Scientist: An arginine on a loop near the target's N terminus lies between the antibody's heavy and light chains, touching both. The target is a type II toxin-antitoxin system RelE/ParE family toxin from Bacillales, and the binder is an antibody Fv.

The target sequence is: MTKEEDNRRFSVHYTEEFSRCLDQIQAFFSEQGEEVIEWWFSKEDDMIDEIDRLLSSFPYAGEKVEQGDFKGLRCLTYGKSRHRMLNYLIFYAVYENDGAIDVINILPARSKRKRR

The starting design is: VH: EVQLVESGGGLVQPGGSLRLSCAASGFTFSKAWMNWVRQAPGKGLEWVGEIQKAFDLITTHYAESVKGRFTISRDDSKNSLYLQMNSLKTEDTAVYYCARIISRGLGLRGRLPEYDPWGQGTTVTVSS VL: DIVMTQTPLSLSVTPGQPASISCKSSQSLLTSYGGNYLNWVLQKPGQSPQRLIYEASKRFSGVPDRFSGSGSGTDFTLKISRVEAEDVGVYYCMQDLNLPTFGQGTKLEIK

Backbone model:
């Protein structure tokens, strides 16, 4: 096991599919008025920035996806622990040998109403 | 307006130590991805290191030339960034800038970025 | 580390004439969405550096439109359509795909 912890920093790439997913979320908020979309732009920027910083240093912070359409990817949850919760699941792939990450998809987190 | 002010530079002998400070204002410092960049006399810009915070995790990375000798830290309550320099060498003689230089992700959504000036710099001279 | 190589290292230009600076990276800076993690930085004489261009071609606020960036992957160019006296200084390309690295700098002078 090679240890270069202080200098191991991953390159974070965003896919066109991730951008398309963000466009869909933006469209939803745009329909609700100008103040709402301006609020969302700020929150979206914060989210992307936070994801970039985390994954640059902690590529395995998300949990492995074991089943479903995203099997083999990792999943990061954003928006927990706040009164103003923005609950999103961010799916990404880690390319350890290249020191690179592809951020592939974002989905709204599911409601807890029916989860058991 | 964004403002960054470096201080703490001076003359020091090889093997000595020095601590630089950077006072920040005009932005949310606790969310900032902060960097130190240096410029030796008559030379180009060289990245020294970074400190950033995400999901309450603080991480640092350093250029190989300073790894193990320099330590970056932050005090969010004082909006301050620090560079502790130990085991200084004559090659460390430079003007040291604090800056926000990372703009990844900004182009993804096409929004015009906030203006991000550099500090004025503080001079470190390592000479026997 | 990603190595950034600039050419030329020095450039002397008559006022009103164009200038062009090349930057090559040792590996691709291109993202999957088509953006490039490439910046241009200017340091005027006696001043701190300032960023001009991000993502290869996008100008920061307040940067004159006579500055334009282009290129993709490993080859990038900064052009000044009509050089003015205030444009003198040293121009650096810088990548922020990974641990930031700078080119050697190109000194622009007025003839």

Colleague: That arginine is R9. The site also takes in a strand around Y14 and an acid-rich helix spanning F41 to S57. Antibody residues carry H: or L:, target residues have no prefix, and numbering is sequential along each chain. Every structure and binding effect here is computed, not measured.

Scientist: What do H:K53Y and H:A54Y do in CDR-H2?

Colleague: The pair is computed to be strongly unfavorable. Originally the H:K53 backbone hydrogen-bonds to R53, and H:A54 rests against R53 and L54. The mutant cannot be placed reliably on the target. The rings may crowd the helix, but neither can be blamed individually.

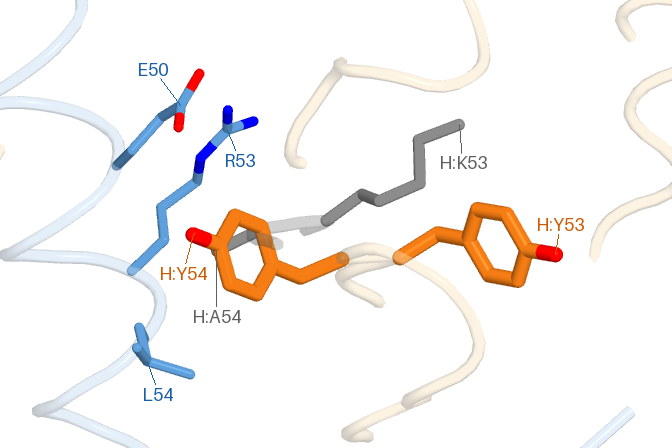
H:K53Y and H:A54Y beside E50, R53 and L54, with old side chains gray, new ones orange and target residues blue. Only one of the repeated predictions is pictured each time, with dashes for its possible hydrogen bonds; the text goes by what most predictions agree on, which may be fewer bonds.

Scientist: And H:I102D with H:R111K, in CDR-H3?

Colleague: That is computed to be very unfavorable too. H:I102 only grazes R9, whereas H:R111 lies on F41 and forms salt bridges with E44 and D45. No dependable binding arrangement emerges afterward. Lysine may bridge those acids less well, or the new aspartate may suit this acidic surface poorly.

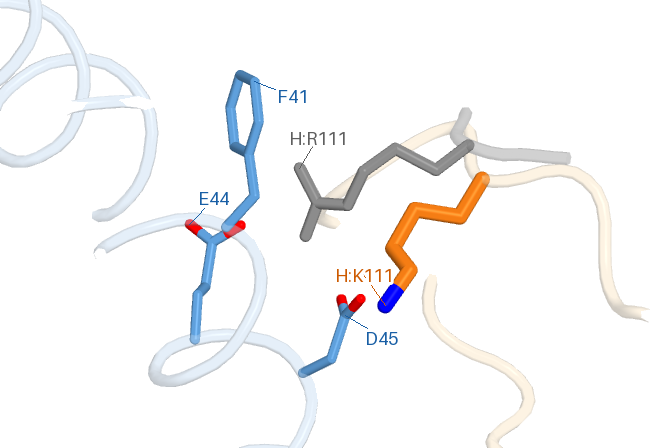
H:R111K, overlaid on the earlier design's pose, near F41, E44 and D45.

Scientist: How about H:F55Y with H:L57K?

Colleague: This mutant is computed to be favorable and replaces the start as the incumbent. H:Y55 keeps the contacts with E50, L54 and Y78, adds L76, and hydrogen-bonds to the T77 backbone. H:K57 retains F58 and reaches L54, presumably using its hydrocarbon stem. H:R109 loses a bond to the S19 backbone, but broader packing may outweigh that.

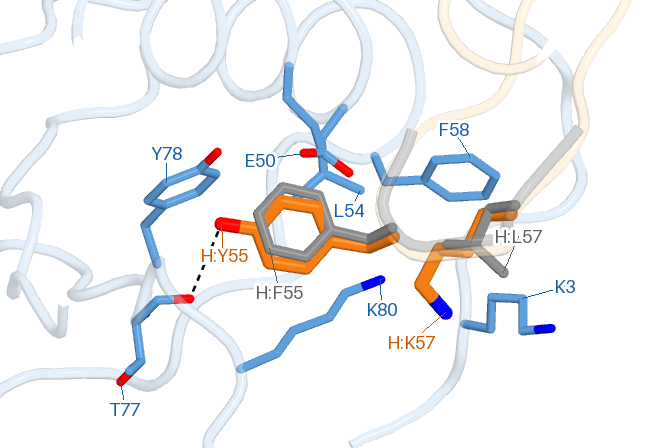
H:F55Y and H:L57K among E50, L54, F58, T77 and Y78.

Scientist: What comes of adding H:A54W and L:T31Y?

Colleague: They are computed to be unfavorable. L:T31 merely brushes H13, while L:Y31 packs against Y14 and pairs with its backbone. However, H:W54 trades R53 for E50, and H:Y55 loses its hold on E50 and L54. Tryptophan seems to compete with its neighbor for that surface.

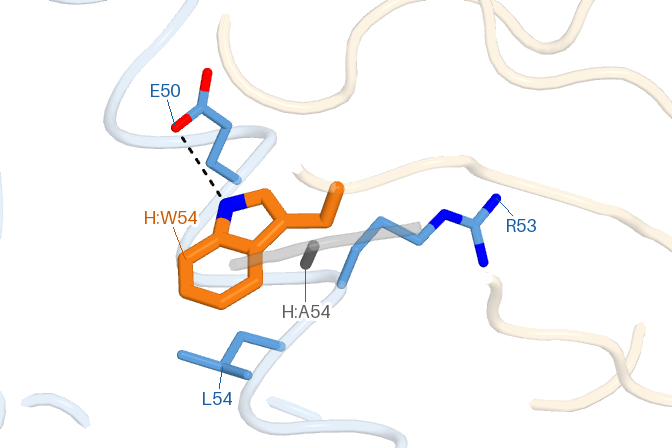
H:A54W with E50, R53 and L54.

Scientist: Suppose the mutations are H:Q52W and L:N98M.

Colleague: Together they are computed to be unfavorable. H:W52 keeps the R53 contacts and adds S56 and S57, yet H:Y55 lets go of E50 and T77. L:M98 keeps its own backbone bond to R9 but loses the bond asparagine makes to the R9 backbone. Either loss could matter.

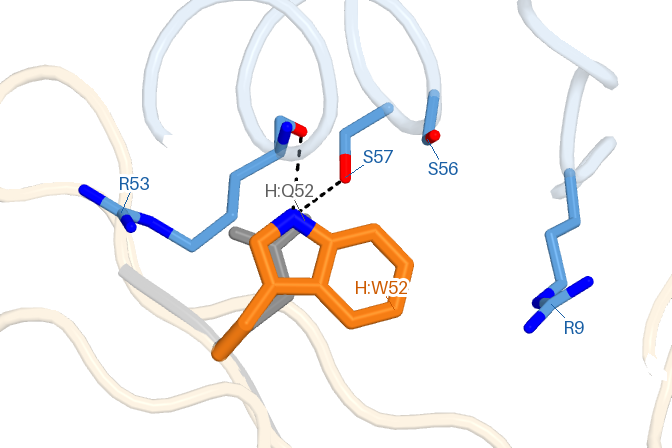
H:Q52W near R9, R53, S56 and S57.

Scientist: What does H:L106S do alone?

Colleague: It is computed to be about neutral, so the incumbent stays. Leucine leans on D49, while serine touches D45 and bonds to D49 through its backbone. Elsewhere L:N98 gains a bond to S11, H:R104 loses one to S56, and H:L108 leaves I48. The changes appear to cancel.

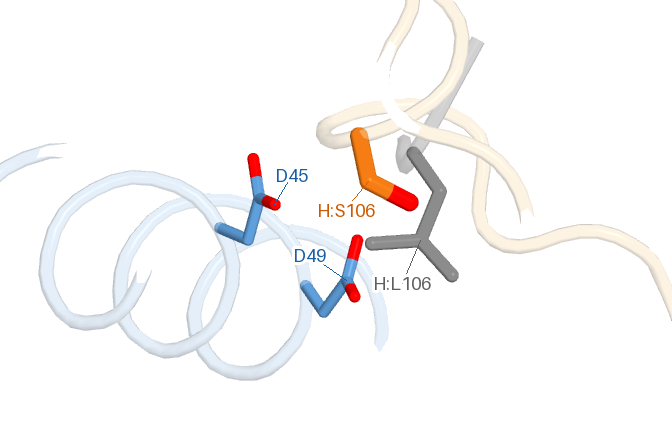
H:L106S beside D45 and D49.

Scientist: And H:R109I?

Colleague: That single mutation is computed to be highly unfavorable. The arginine forms salt bridges with D23 and E44, hydrogen-bonds to Q26, and lies along L22, E44 and I48. With isoleucine, the antibody's placement becomes uncertain. This spot apparently calls for a long stem with a charged tip, and isoleucine offers neither.

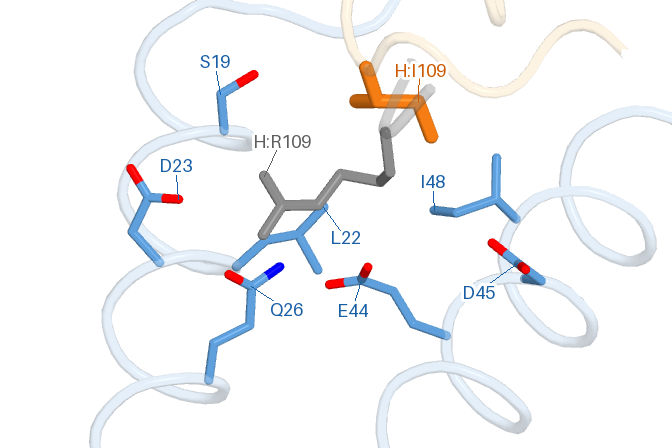
H:R109I among L22, D23, Q26, E44 and I48.

Scientist: How do H:K57M and L:S32V fare?

Colleague: They are computed to be markedly unfavorable. H:M57 keeps F58 but gives up L54. L:S32 skims H13, Y14, T15 and D102, whereas valine only skims D98, and H:R111 stops packing against D45. These modest changes do not fully explain so large a drop.

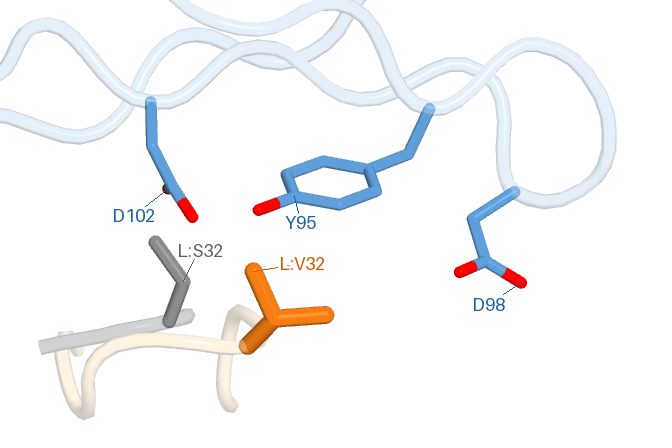
L:S32V near Y95, D98 and D102, with the old binder overlaid on the new pose.

Scientist: What about H:I101G?

Colleague: It is computed to be favorable, and this mutant becomes the incumbent. Neither residue touches the target consistently. Yet H:S103 and the backbones of H:R104 and H:G105 now hydrogen-bond to D49, while contacts of H:W33 with R9, H:R104 with S56, and H:L106 with D49 disappear. Glycine may let CDR-H3 settle around that aspartate.

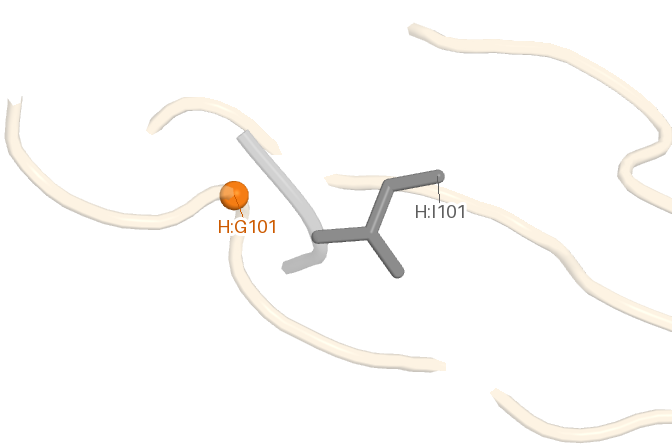
H:I101G, with no target residue close enough to draw.

Scientist: Next door, what does H:I102L do?

Colleague: The swap is computed to be unfavorable. Again, neither side chain has a lasting target contact. H:L108 loses F18, although L:S32 gains a bond to the T15 backbone. The different branching may reshape the loop indirectly.

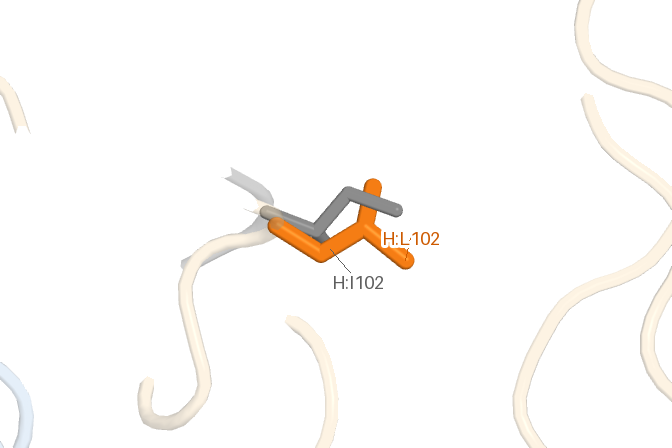
H:I102L, with no target residue within drawing range.

Scientist: And L:L97E with L:N98E, in CDR-L3?

Colleague: That combination is computed to be strongly unfavorable. In the incumbent, L:L97 sits against S11, and L:N98 packs against R9 and hydrogen-bonds to both R9 and S11. The mutant yields no trustworthy complex. Acids near an arginine sound attractive, but shape and hydrogen-bond geometry may matter more here.

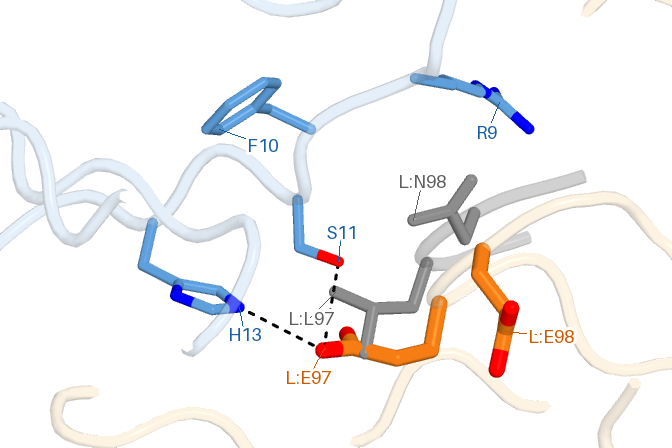
L:L97E and L:N98E alongside R9, F10, S11 and H13.

Scientist: What happens with H:R104N and L:T31N?

Colleague: The result is computed to be very unfavorable. Despite sitting near the like-charged R9, H:R104 forms a salt bridge with D52 and a backbone bond to D49. Asparagine scarcely reaches D52, and H:G105 also loses its D49 bond. Both L:T31 and L:N31 just brush H13, so the heavy-chain mutation is the likelier cause.

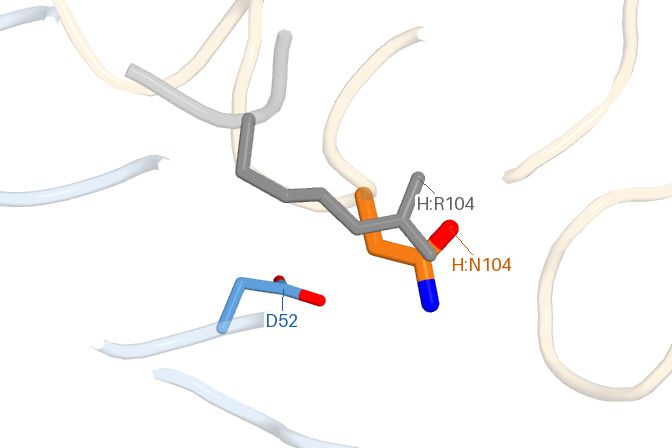
H:R104N beside D52, with the old binder overlaid on the new pose.

Scientist: What about H:R104A with L:S32H?

Colleague: This too is computed to be sharply unfavorable. Alanine makes a backbone bond to D52, but the salt bridge and the D49 bond are gone. L:H32 bonds to D98 in place of serine's bond to the Y14 backbone, and CDR-H2 packing thins. Both mutants point toward the arginine, though neither isolates it.

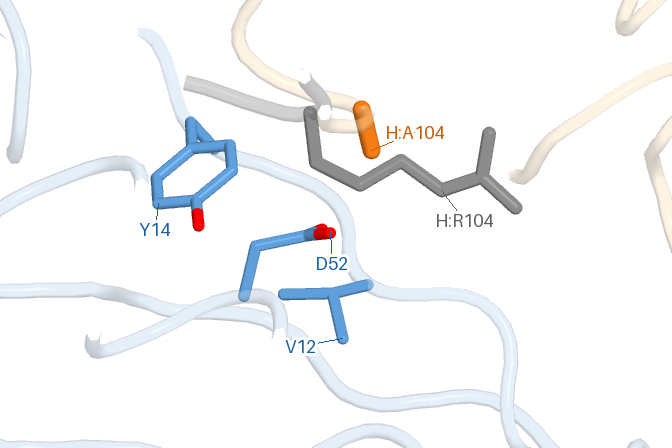
H:R104A near V12, Y14 and D52, with the old binder overlaid on the new pose.

Scientist: How does H:G105H with L:T31L compare?

Colleague: It is computed to be unfavorable. Histidine replaces glycine's backbone bond to D49 with a side-chain bond and packs against I48 and D49, while L:L31 makes fuller contact with H13. Meanwhile H:R104 loses its D49 bond and D52 packing, and H:E50 stops packing against R9. The new contacts seem to come at the expense of existing ones.

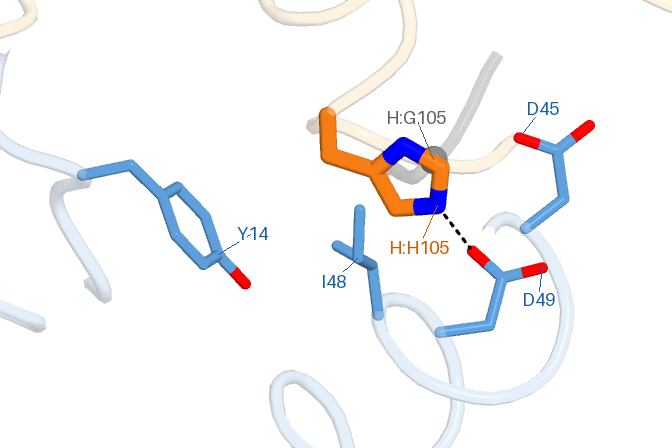
H:G105H near Y14, D45, I48 and D49, with the old binder overlaid on the new pose.

Scientist: And H:Q52S with H:Y55F?

Colleague: The pair is computed to be favorable, giving a new incumbent. Serine still touches R53. The restored phenylalanine gives up the T77 bond, keeps E50, L54 and L76, and picks up Y78. H:E50 gains a salt bridge with R53, perhaps because serine leaves room, and L:S32 bonds to D102. The credit cannot be divided, but the tyrosine hydroxyl looks dispensable.

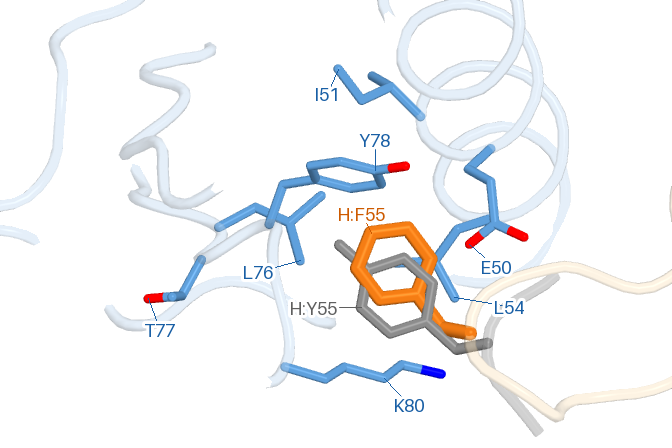
H:Y55F among E50, L54, L76, T77 and Y78.

Scientist: What do H:F55H and H:L108T do?

Colleague: They are computed to be heavily unfavorable. Histidine retains only glancing contact with E50 and L54. H:L108 nestles against Y14, F18 and I48, whereas threonine just grazes D45. The antibody shifts, and the bridge from H:E50 to R53 breaks. Polar replacements probably fit these hydrophobic patches poorly.

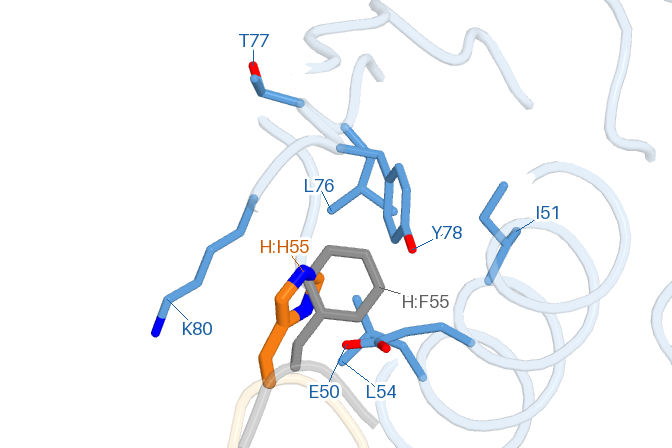
H:F55H among E50, L54, L76, T77 and Y78.

Scientist: Which design comes out best overall?

Colleague: The incumbent carrying H:Q52S, H:L57K and H:I101G, with H:F55 back as it began. It is computed to be far more favorable than the start, and its interface is predicted with confidence.

Its sequence is: VH: EVQLVESGGGLVQPGGSLRLSCAASGFTFSKAWMNWVRQAPGKGLEWVGEISKAFDKITTHYAESVKGRFTISRDDSKNSLYLQMNSLKTEDTAVYYCARGISRGLGLRGRLPEYDPWGQGTTVTVSS VL: DIVMTQTPLSLSVTPGQPASISCKSSQSLLTSYGGNYLNWVLQKPGQSPQRLIYEASKRFSGVPDRFSGSGSGTDFTLKISRVEAEDVGVYYCMQDLNLPTFGQGTKLEIK

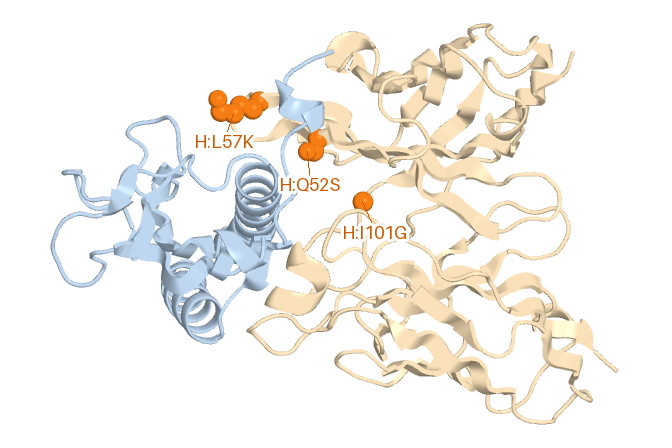
The whole final complex, with the target pale blue, the binder pale orange and side chains that differ from the start as orange spheres.

Scientist: So what does this target want from a binder?

Colleague: The predictions favor CDR-H3 arginines facing the helical acids: H:R109 at D23 and E44, H:R111 at E44 and D45, and H:R104 at D52. Of these, only H:R109 is tested alone. They also favor hydrophobic anchors, with an aromatic ring like H:F55 on L54, L76 and Y78, and H:L108 on Y14, F18 and I48. The long H:K57 covers L54 and F58, while the uncharged L:L97 and L:N98 suit the stretch from R9 to S11.

Small residues are preferred at H:S52, H:A54, H:G101 and H:G105, probably because they let their neighbors settle. Though the evidence is mostly from paired mutations, the predictions argue against bulk at those positions, polar anchors, acids in that part of CDR-L3, and replacing the arginines.